Designing a minibinder against a DUF2218 protein from Rothia

The binder covered a largely helical surface of this Rothia DUF2218 domain-containing protein, along with neighboring strands and loops. That surface mixes arginines and lysines with histidines and hydrophobic side chains, and the 86-residue binder met it with loops and a small sheet. Nothing here was measured: all structures and effects on binding were computed.

Target sequence: MSDSAYPALETLTARSRALVATDRPARYAKQLASHFGHKILAEEIADGHRLTFNRDGNFGGYADILVQPLDGADRLILHVYAEDAEKRERLEQVVGGHLERFGEKDGLVVTFTPGD

Starting binder: MSELEKYIKELDKLESNEYGFSLNAKLVEYKGYLVSIDPDRAEGYYHVFVYDSLDSPDTLNYKSVKVTKVEDVLKAVEKFIEELNQ

Predicted complex (target, then binder):
Amino acid sequence: MSDSAYPALETLTARSRALVATDRPARYAKQLASHFGHKILAEEIADGHRLTFNRDGNFGGYADILVQPLDGADRLILHVYAEDAEKRERLEQVVGGHLERFGEKDGLVVTFTPGD
Amino acid sequence: MSELEKYIKELDKLESNEYGFSLNAKLVEYKGYLVSIDPDRAEGYYHVFVYDSLDSPDTLNYKSVKVTKVEDVLKAVEKFIEELNQ
């Protein structure tokens, strides 16, 4: 089914990614996805979840929360996809800020790098 | 007064954003559990989450409820701790 009410991912050119250093990637990924999923659409995708940030018709973008093997260990990876840099930065603040809060005792730092 | 009780006294100062999430809320440890209390000002409630501790293995266990009154927040947290300690 390709008739989504939201823009296709490939049309969103303002993008960024964060590789999050943690020994608990699965726990934080689940915590982050479940927290947001109480109010916004959270869909299972390969290796994680896609969050659709939309409220009252104001589409903010997508965030993917992934757990993928890299260098012999599972890594927590966040992707943000948005229509422009302002919306991308807004989602970085929302998603990254929540993850840093949940992981404060582990000293989590979330730094987004623009691009794929 | 516990860190959680101090935080509860400051909840009315927190804001929520356009998606109903607070950027200023925090996660507070209480009796070995992790507590999140997230106001949604547009909908008029506090979403109370109680998660098991970071010492738990890979499985995330938690309970949550929406309450409309600040005085009900701690009651919800204590109830969930009892249920999770099951």

Each variant was built on, and compared with, the current lead, initially the starting binder. Mutations are always in the binder, and target residues are identified as such.

1. The effect of Tyr51Ser/Tyr62Gln/Ser64Gln on binding was predicted to be strongly detrimental. Tyr51, in the third strand, had rested against target Gln31, and Tyr62, in the fourth, against target Ser34. Their replacements hydrogen-bonded to the same partners, while Gln64 bonded to target Ser34 and His38. The new bonds probably could not make up for the lost aromatic surface, since polar groups must shed water to pair up.

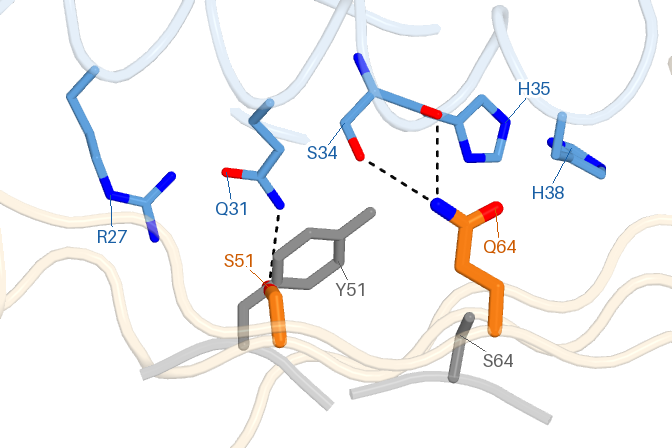
Ser64Gln and Tyr51Ser near target Gln31, Ser34 and His38, with old side chains in gray, new ones in orange and target residues in blue. In every panel, a dashed line is a polar contact in that particular model; some don't hold up in repeat predictions, and the text doesn't count them.

2. Asp38Asn/Phe49Val/Asp52Glu, applied to this binder, gave much looser predicted binding. In the sheet, Asp38 had lain against target His35, and Phe49 against target His35 and His38; Asn38 only grazed the surface and Val49 made no lasting contact. Loop residue Asp52 had formed a salt bridge and backbone hydrogen bond with target Arg27. Glu52 kept neither despite its identical charge, suggesting that length mattered.

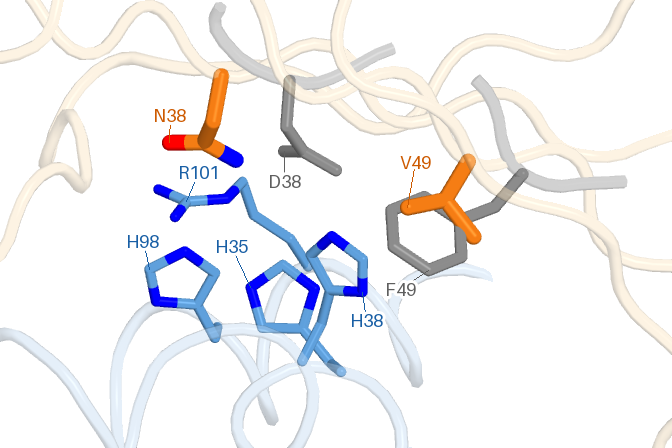
Asp38Asn and Phe49Val with target His35, His38, His98 and Arg101.

3. For binding to the target, Lys26Trp/Phe49Thr was predicted to be harmful. Loop position 26 only brushed target Arg101 with either side chain. Thr49 gave up the phenylalanine's contacts with target His35 and His38, the likelier cause, as a short branched residue cannot cover histidines the way a ring can.

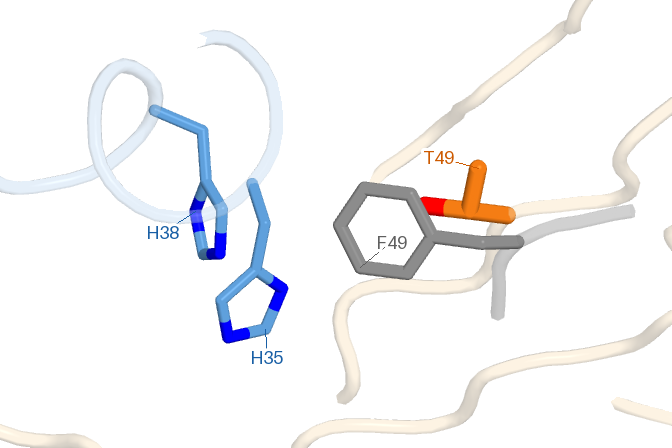
Phe49Thr beside target His35 and His38.

4. The modelled effect of Leu27Gln/Ser56Pro on binding was favorable, and this variant became the current lead. Like the leucine, loop residue Gln27 lay against target Arg101 and Phe102, but its amide also hydrogen-bonded to target Gln31 and the backbone of target Phe102. Pro56 had no stable contact, though it may have stiffened its loop, where Asp55 gained a salt bridge to target Arg24. Either mutation could have been responsible.

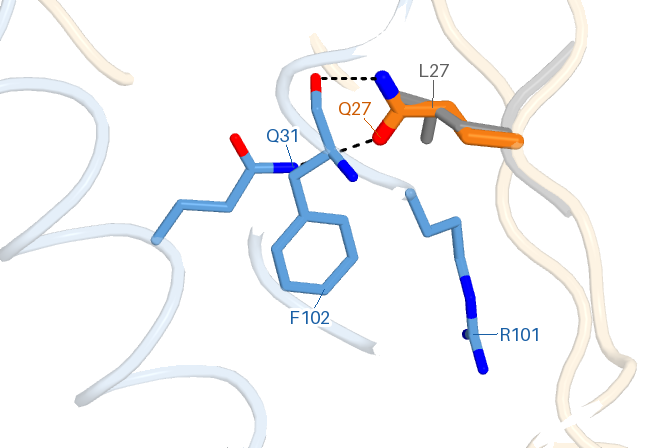
Leu27Gln with target Gln31, Arg101 and Phe102.

5. Glu29Ser/Asp38His/Leu54Ser yielded a far looser binder in the predictions. Ser29, in the first strand, lost the salt bridge to target Lys105. In the current lead, Asp38 had paired with target Arg101 and hydrogen-bonded to target His35; His38 in the binder merely leaned on that histidine. Loop residue Ser54 abandoned the leucine's contacts with target Arg24 and Tyr28, so charge pairing and nonpolar contact disappeared together.

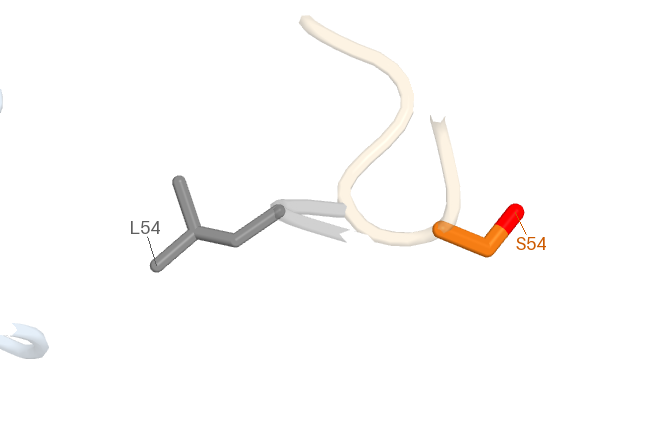
Leu54Ser, with the old binder laid onto the new pose and no target residue near enough to draw.

6. For target binding, Glu18Thr/Tyr19Ile/Glu43Asn was computed to be very harmful. Removing these loop glutamates broke the salt bridges from Glu18 to target Arg90 and Glu43 to target Arg55. Ile19 still touched target Phe53 and reached target Val94, but lost the tyrosine's hydrogen bonds to target Arg55 and Gly60. Neutral side chains probably suited these arginines poorly.

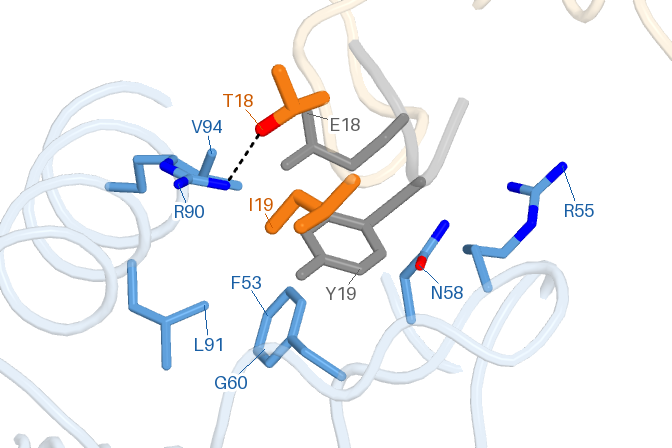
Tyr19Ile and Glu18Thr with target Phe53, Arg55, Arg90 and Val94.

7. The predicted effect of Phe49Met/Thr59Val on binding was severely detrimental. Met49 retained contact with target His35 but not target His38. In the loop, Val59 kept the threonine's backbone hydrogen bond to target Arg27. That pointed toward the missing ring, although Tyr19 and Leu54 also lost contacts.

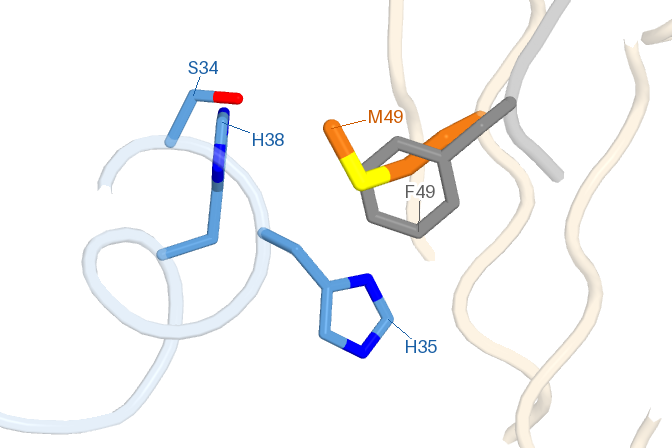
Phe49Met with target Ser34, His35 and His38.

8. Leu23Glu/Ala42Arg/Leu54Pro, applied to the current lead, yielded a tighter predicted binder and was carried forward. All three sit in loops. Glu23 traded nonpolar contact with target Val94 for a salt bridge to target Arg90. Arg42 reached target Asp56, where alanine had touched nothing, though it also approached the like-charged target Arg55. Pro54 nestled against target Arg24 and Arg27 in place of the leucine's contacts with target Arg24 and Tyr28. Better charge matching and a firmer loop are both plausible explanations.

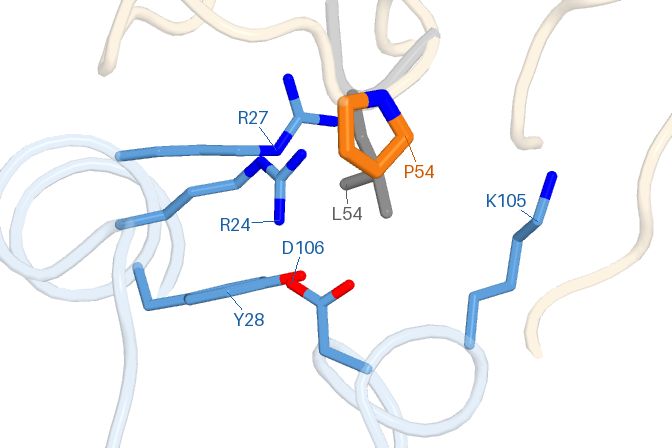
Leu54Pro with target Arg24, Arg27 and Tyr28.

9. For binding, Ala25Arg/Phe49Leu was predicted to be highly harmful. Loop residue Arg25 lay against target His35 and Phe102, but the alanine's backbone hydrogen bond to target Arg101 vanished, as did that of Ser22. A bulky cation may have disturbed this loop. Leu49 lost touch with target His38, and Asp52 let go of target Arg27.

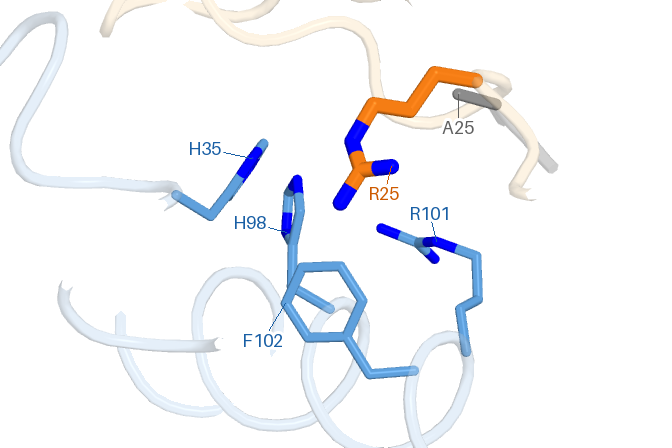
Ala25Arg with target His35, Arg101 and Phe102.

10. The computed effect of Phe21Gln/Ala25Glu on binding was strongly detrimental. From its loop, Phe21 had fitted among target His35, Phe36, Lys39 and Ile40. Gln21 still touched target Phe36, and both new residues hydrogen-bonded to target His35, while Glu25 preserved the backbone bond to target Arg101. A polar amide was probably a poor filler for this partly hydrophobic site.

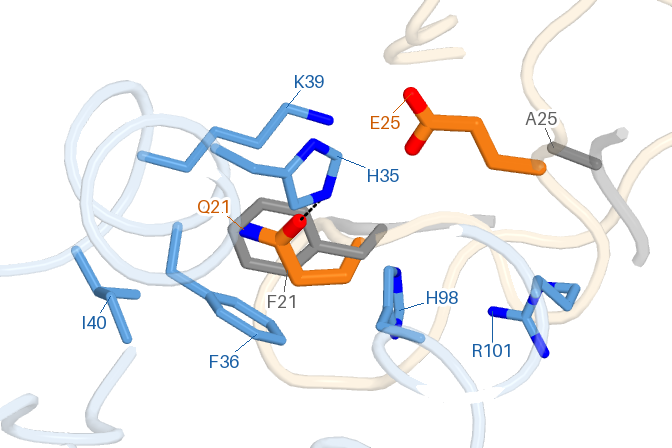
Phe21Gln and Ala25Glu with target His35, Phe36, Lys39, Ile40 and Arg101.

11. Asp40Thr/Arg42Asn/Tyr51Val gave a binder expected to hold the target much more loosely. Thr40, in the second strand, stayed against target Lys39 but could not reproduce the aspartate's salt bridges to it and to target Arg55. Asn42 lost the pairing with target Asp56, and Val51 scarcely reached target Gln31. Any of these losses could have contributed.

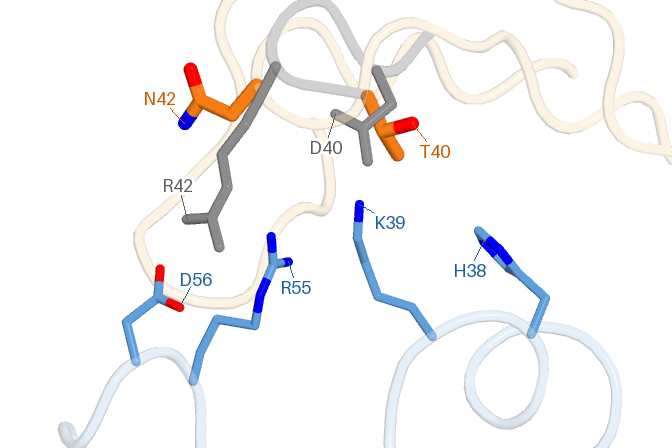
Asp40Thr and Arg42Asn with target Lys39, Arg55 and Asp56.

12. For target binding, Phe21Leu/Ala25Val/Glu29Lys was modelled as very harmful. Leu21 kept contact with target Phe36 and Lys39 but not target His35 or Ile40, so it apparently filled the site less well than the ring. Val25 retained its backbone bond and added contact with target His98. Lys29 replaced the salt bridge to target Lys105 with a likely repulsion.

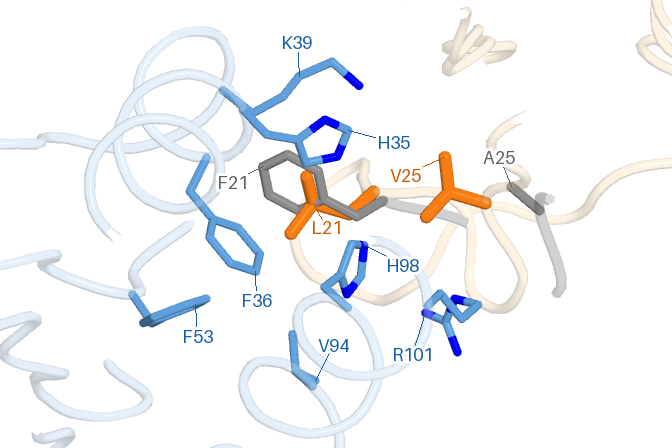
Phe21Leu and Ala25Val with target His35, Phe36, Lys39 and His98.

13. The effect of Arg42Lys/His47Glu/Lys66Glu on binding was predicted to be detrimental. Lys42 preserved the salt bridge to target Asp56. Glu47, in the third strand, kept the histidine's contact with target His38 and added a hydrogen bond, while fourth-strand position 66 had hardly been engaged. These local changes did not explain the decline, though Asp38 and Asp52 lost their salt bridges to target Lys39 and Arg27, respectively.

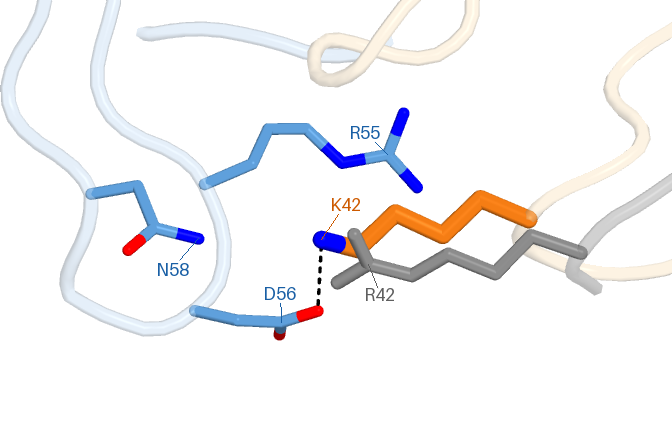
Arg42Lys near target Arg55, Asp56 and Asn58, with the old binder laid onto the new pose.

14. Glu23Phe/Lys26Arg/Asp58Phe yielded a looser binder by prediction. Phe23 leaned on target Arg90 instead of pairing with its charge, and position 26 remained peripheral. Loop residue Asp58 had hydrogen-bonded to the backbone of target Ala26 and Arg27 at the start of a helix, where aspartate is a classic partner for exposed amides. Phe58 kept contact with target Arg24 and a main-chain bond to target Arg27, but its ring could not play that role.

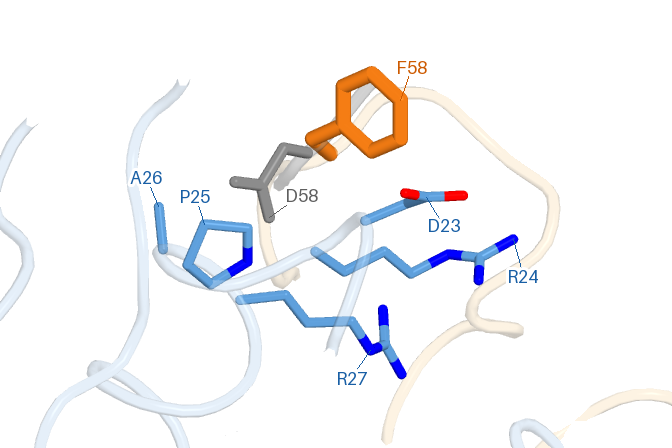
Asp58Phe with target Arg24, Pro25, Ala26 and Arg27.

15. For binding, Ser36Gly/Asp38Glu/Pro54Met was computed to be harmful. The longer Glu38 exchanged a salt bridge with target Lys39 for one with target Arg101 and hydrogen-bonded to target His35 and His98. Met54, however, left target Arg24 and Arg27. Ser36 had contributed little contact, but glycine may have destabilized the second strand.

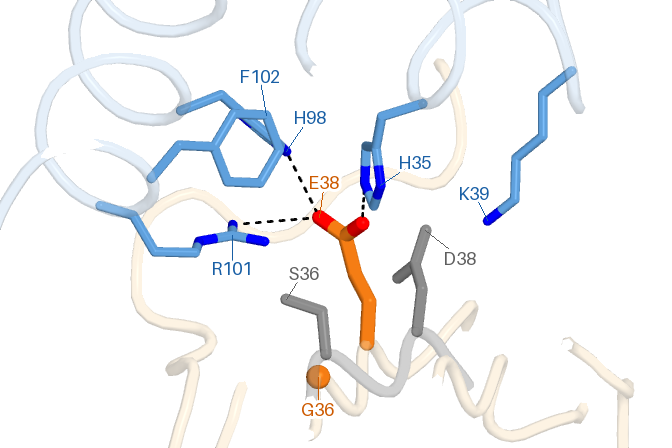
Asp38Glu and Ser36Gly with target His35, Lys39, His98, Arg101 and Phe102.

16. The modelled effect of Glu18Asp/Glu29Leu on binding was strongly detrimental. Asp18 still paired with target Arg90 and gained a backbone bond to target Arg55, but Glu23 lost its own pairing with target Arg90. Leu29 left target Lys105 without its acidic partner, as serine and lysine had, which suggested that this charge pair mattered.

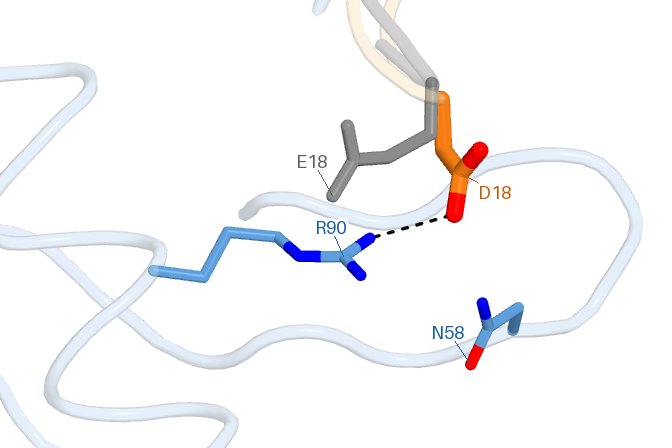
Glu18Asp with target Asn58 and Arg90.

17. Tyr19Phe/Pro54Ser/Thr59Asp, applied to the current lead, gave looser predicted binding. Phe19 matched the tyrosine's contacts with target Phe53, Gly60 and Leu91. Asp59 swapped a backbone bond to target Arg27 for a salt bridge to target Lys30. Ser54 again made no lasting contact, and neighboring Asp52 lost its salt bridge, making this loop the likelier source of the decline.

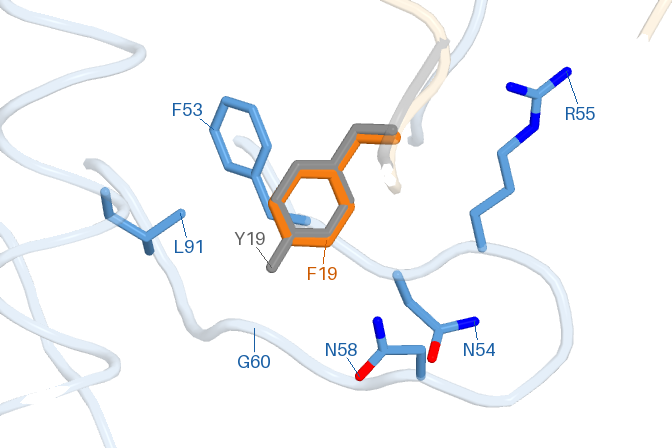
Tyr19Phe with target Phe53, Gly60 and Leu91.

18. For binding to the target, Leu34Met/Arg42Glu was predicted to be harmful. Second-strand Leu34 had only skimmed target Arg27 and Lys105, and Met34 made no stable contact. Glu42 lost the bridge to target Asp56 without pairing with target Arg55. The binder also adopted a different pose, so a purely local explanation is uncertain.

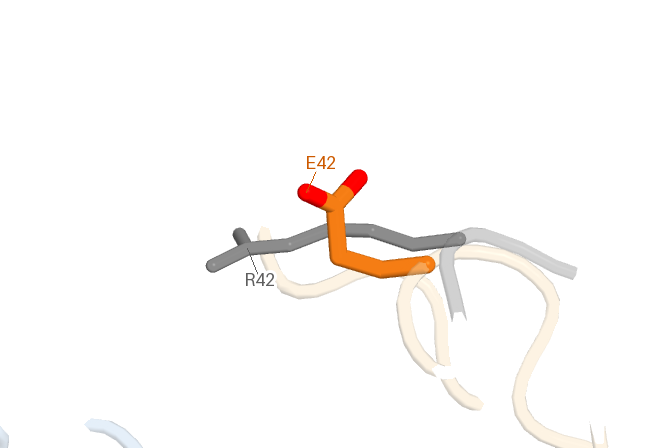
Arg42Glu, with the old binder laid onto the new pose and no target residue near enough to draw.

The best design overall was variant 8, carrying Leu23Glu/Leu27Gln/Ala42Arg/Leu54Pro/Ser56Pro. It was predicted to bind far better than the starting binder, with a confidently modelled interface.

Final binder: MSELEKYIKELDKLESNEYGFSENAKQVEYKGYLVSIDPDRREGYYHVFVYDSPDPPDTLNYKSVKVTKVEDVLKAVEKFIEELNQ

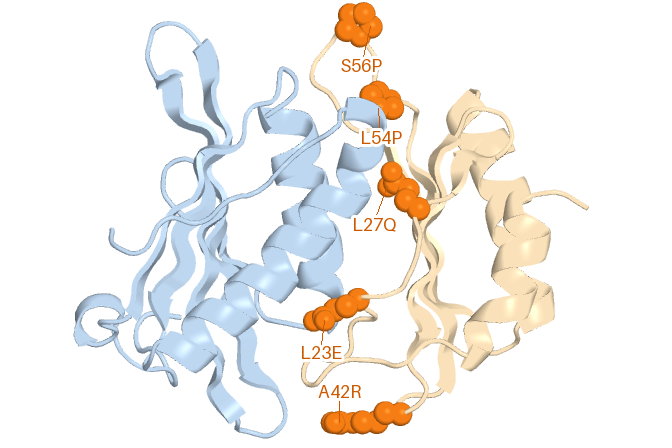
The final complex, with the target in pale blue, the binder in pale orange and side chains that differ from the start as orange spheres.

Because mutations always came in groups, the preferences at single positions are inferences. The predictions favored aromatic side chains at binder position 19, against target Phe53 and Leu91; at 21, among target His35, Phe36, Lys39 and Ile40; at 49, against target His38; and at 51, against target Gln31.

Around these, they favored acids facing the target's basic residues: Glu18 and Glu23 for target Arg90, Glu29 for target Lys105, Asp38 and Asp40 for target Lys39, Asp40 also for target Arg55, and Asp52 for target Arg27. Position 42 was the exception, with arginine meeting target Asp56. The favored loops had a small Ala25 whose backbone bonded to target Arg101, a Gln27 that both packed and hydrogen-bonded at target Phe102, Pro54 against target Arg24 and Arg27, and Asp58 at the start of the target's helix.

The predictions argued against shrinking the aromatics, neutralizing or reversing the paired charges, and giving up close packing for extra hydrogen bonds.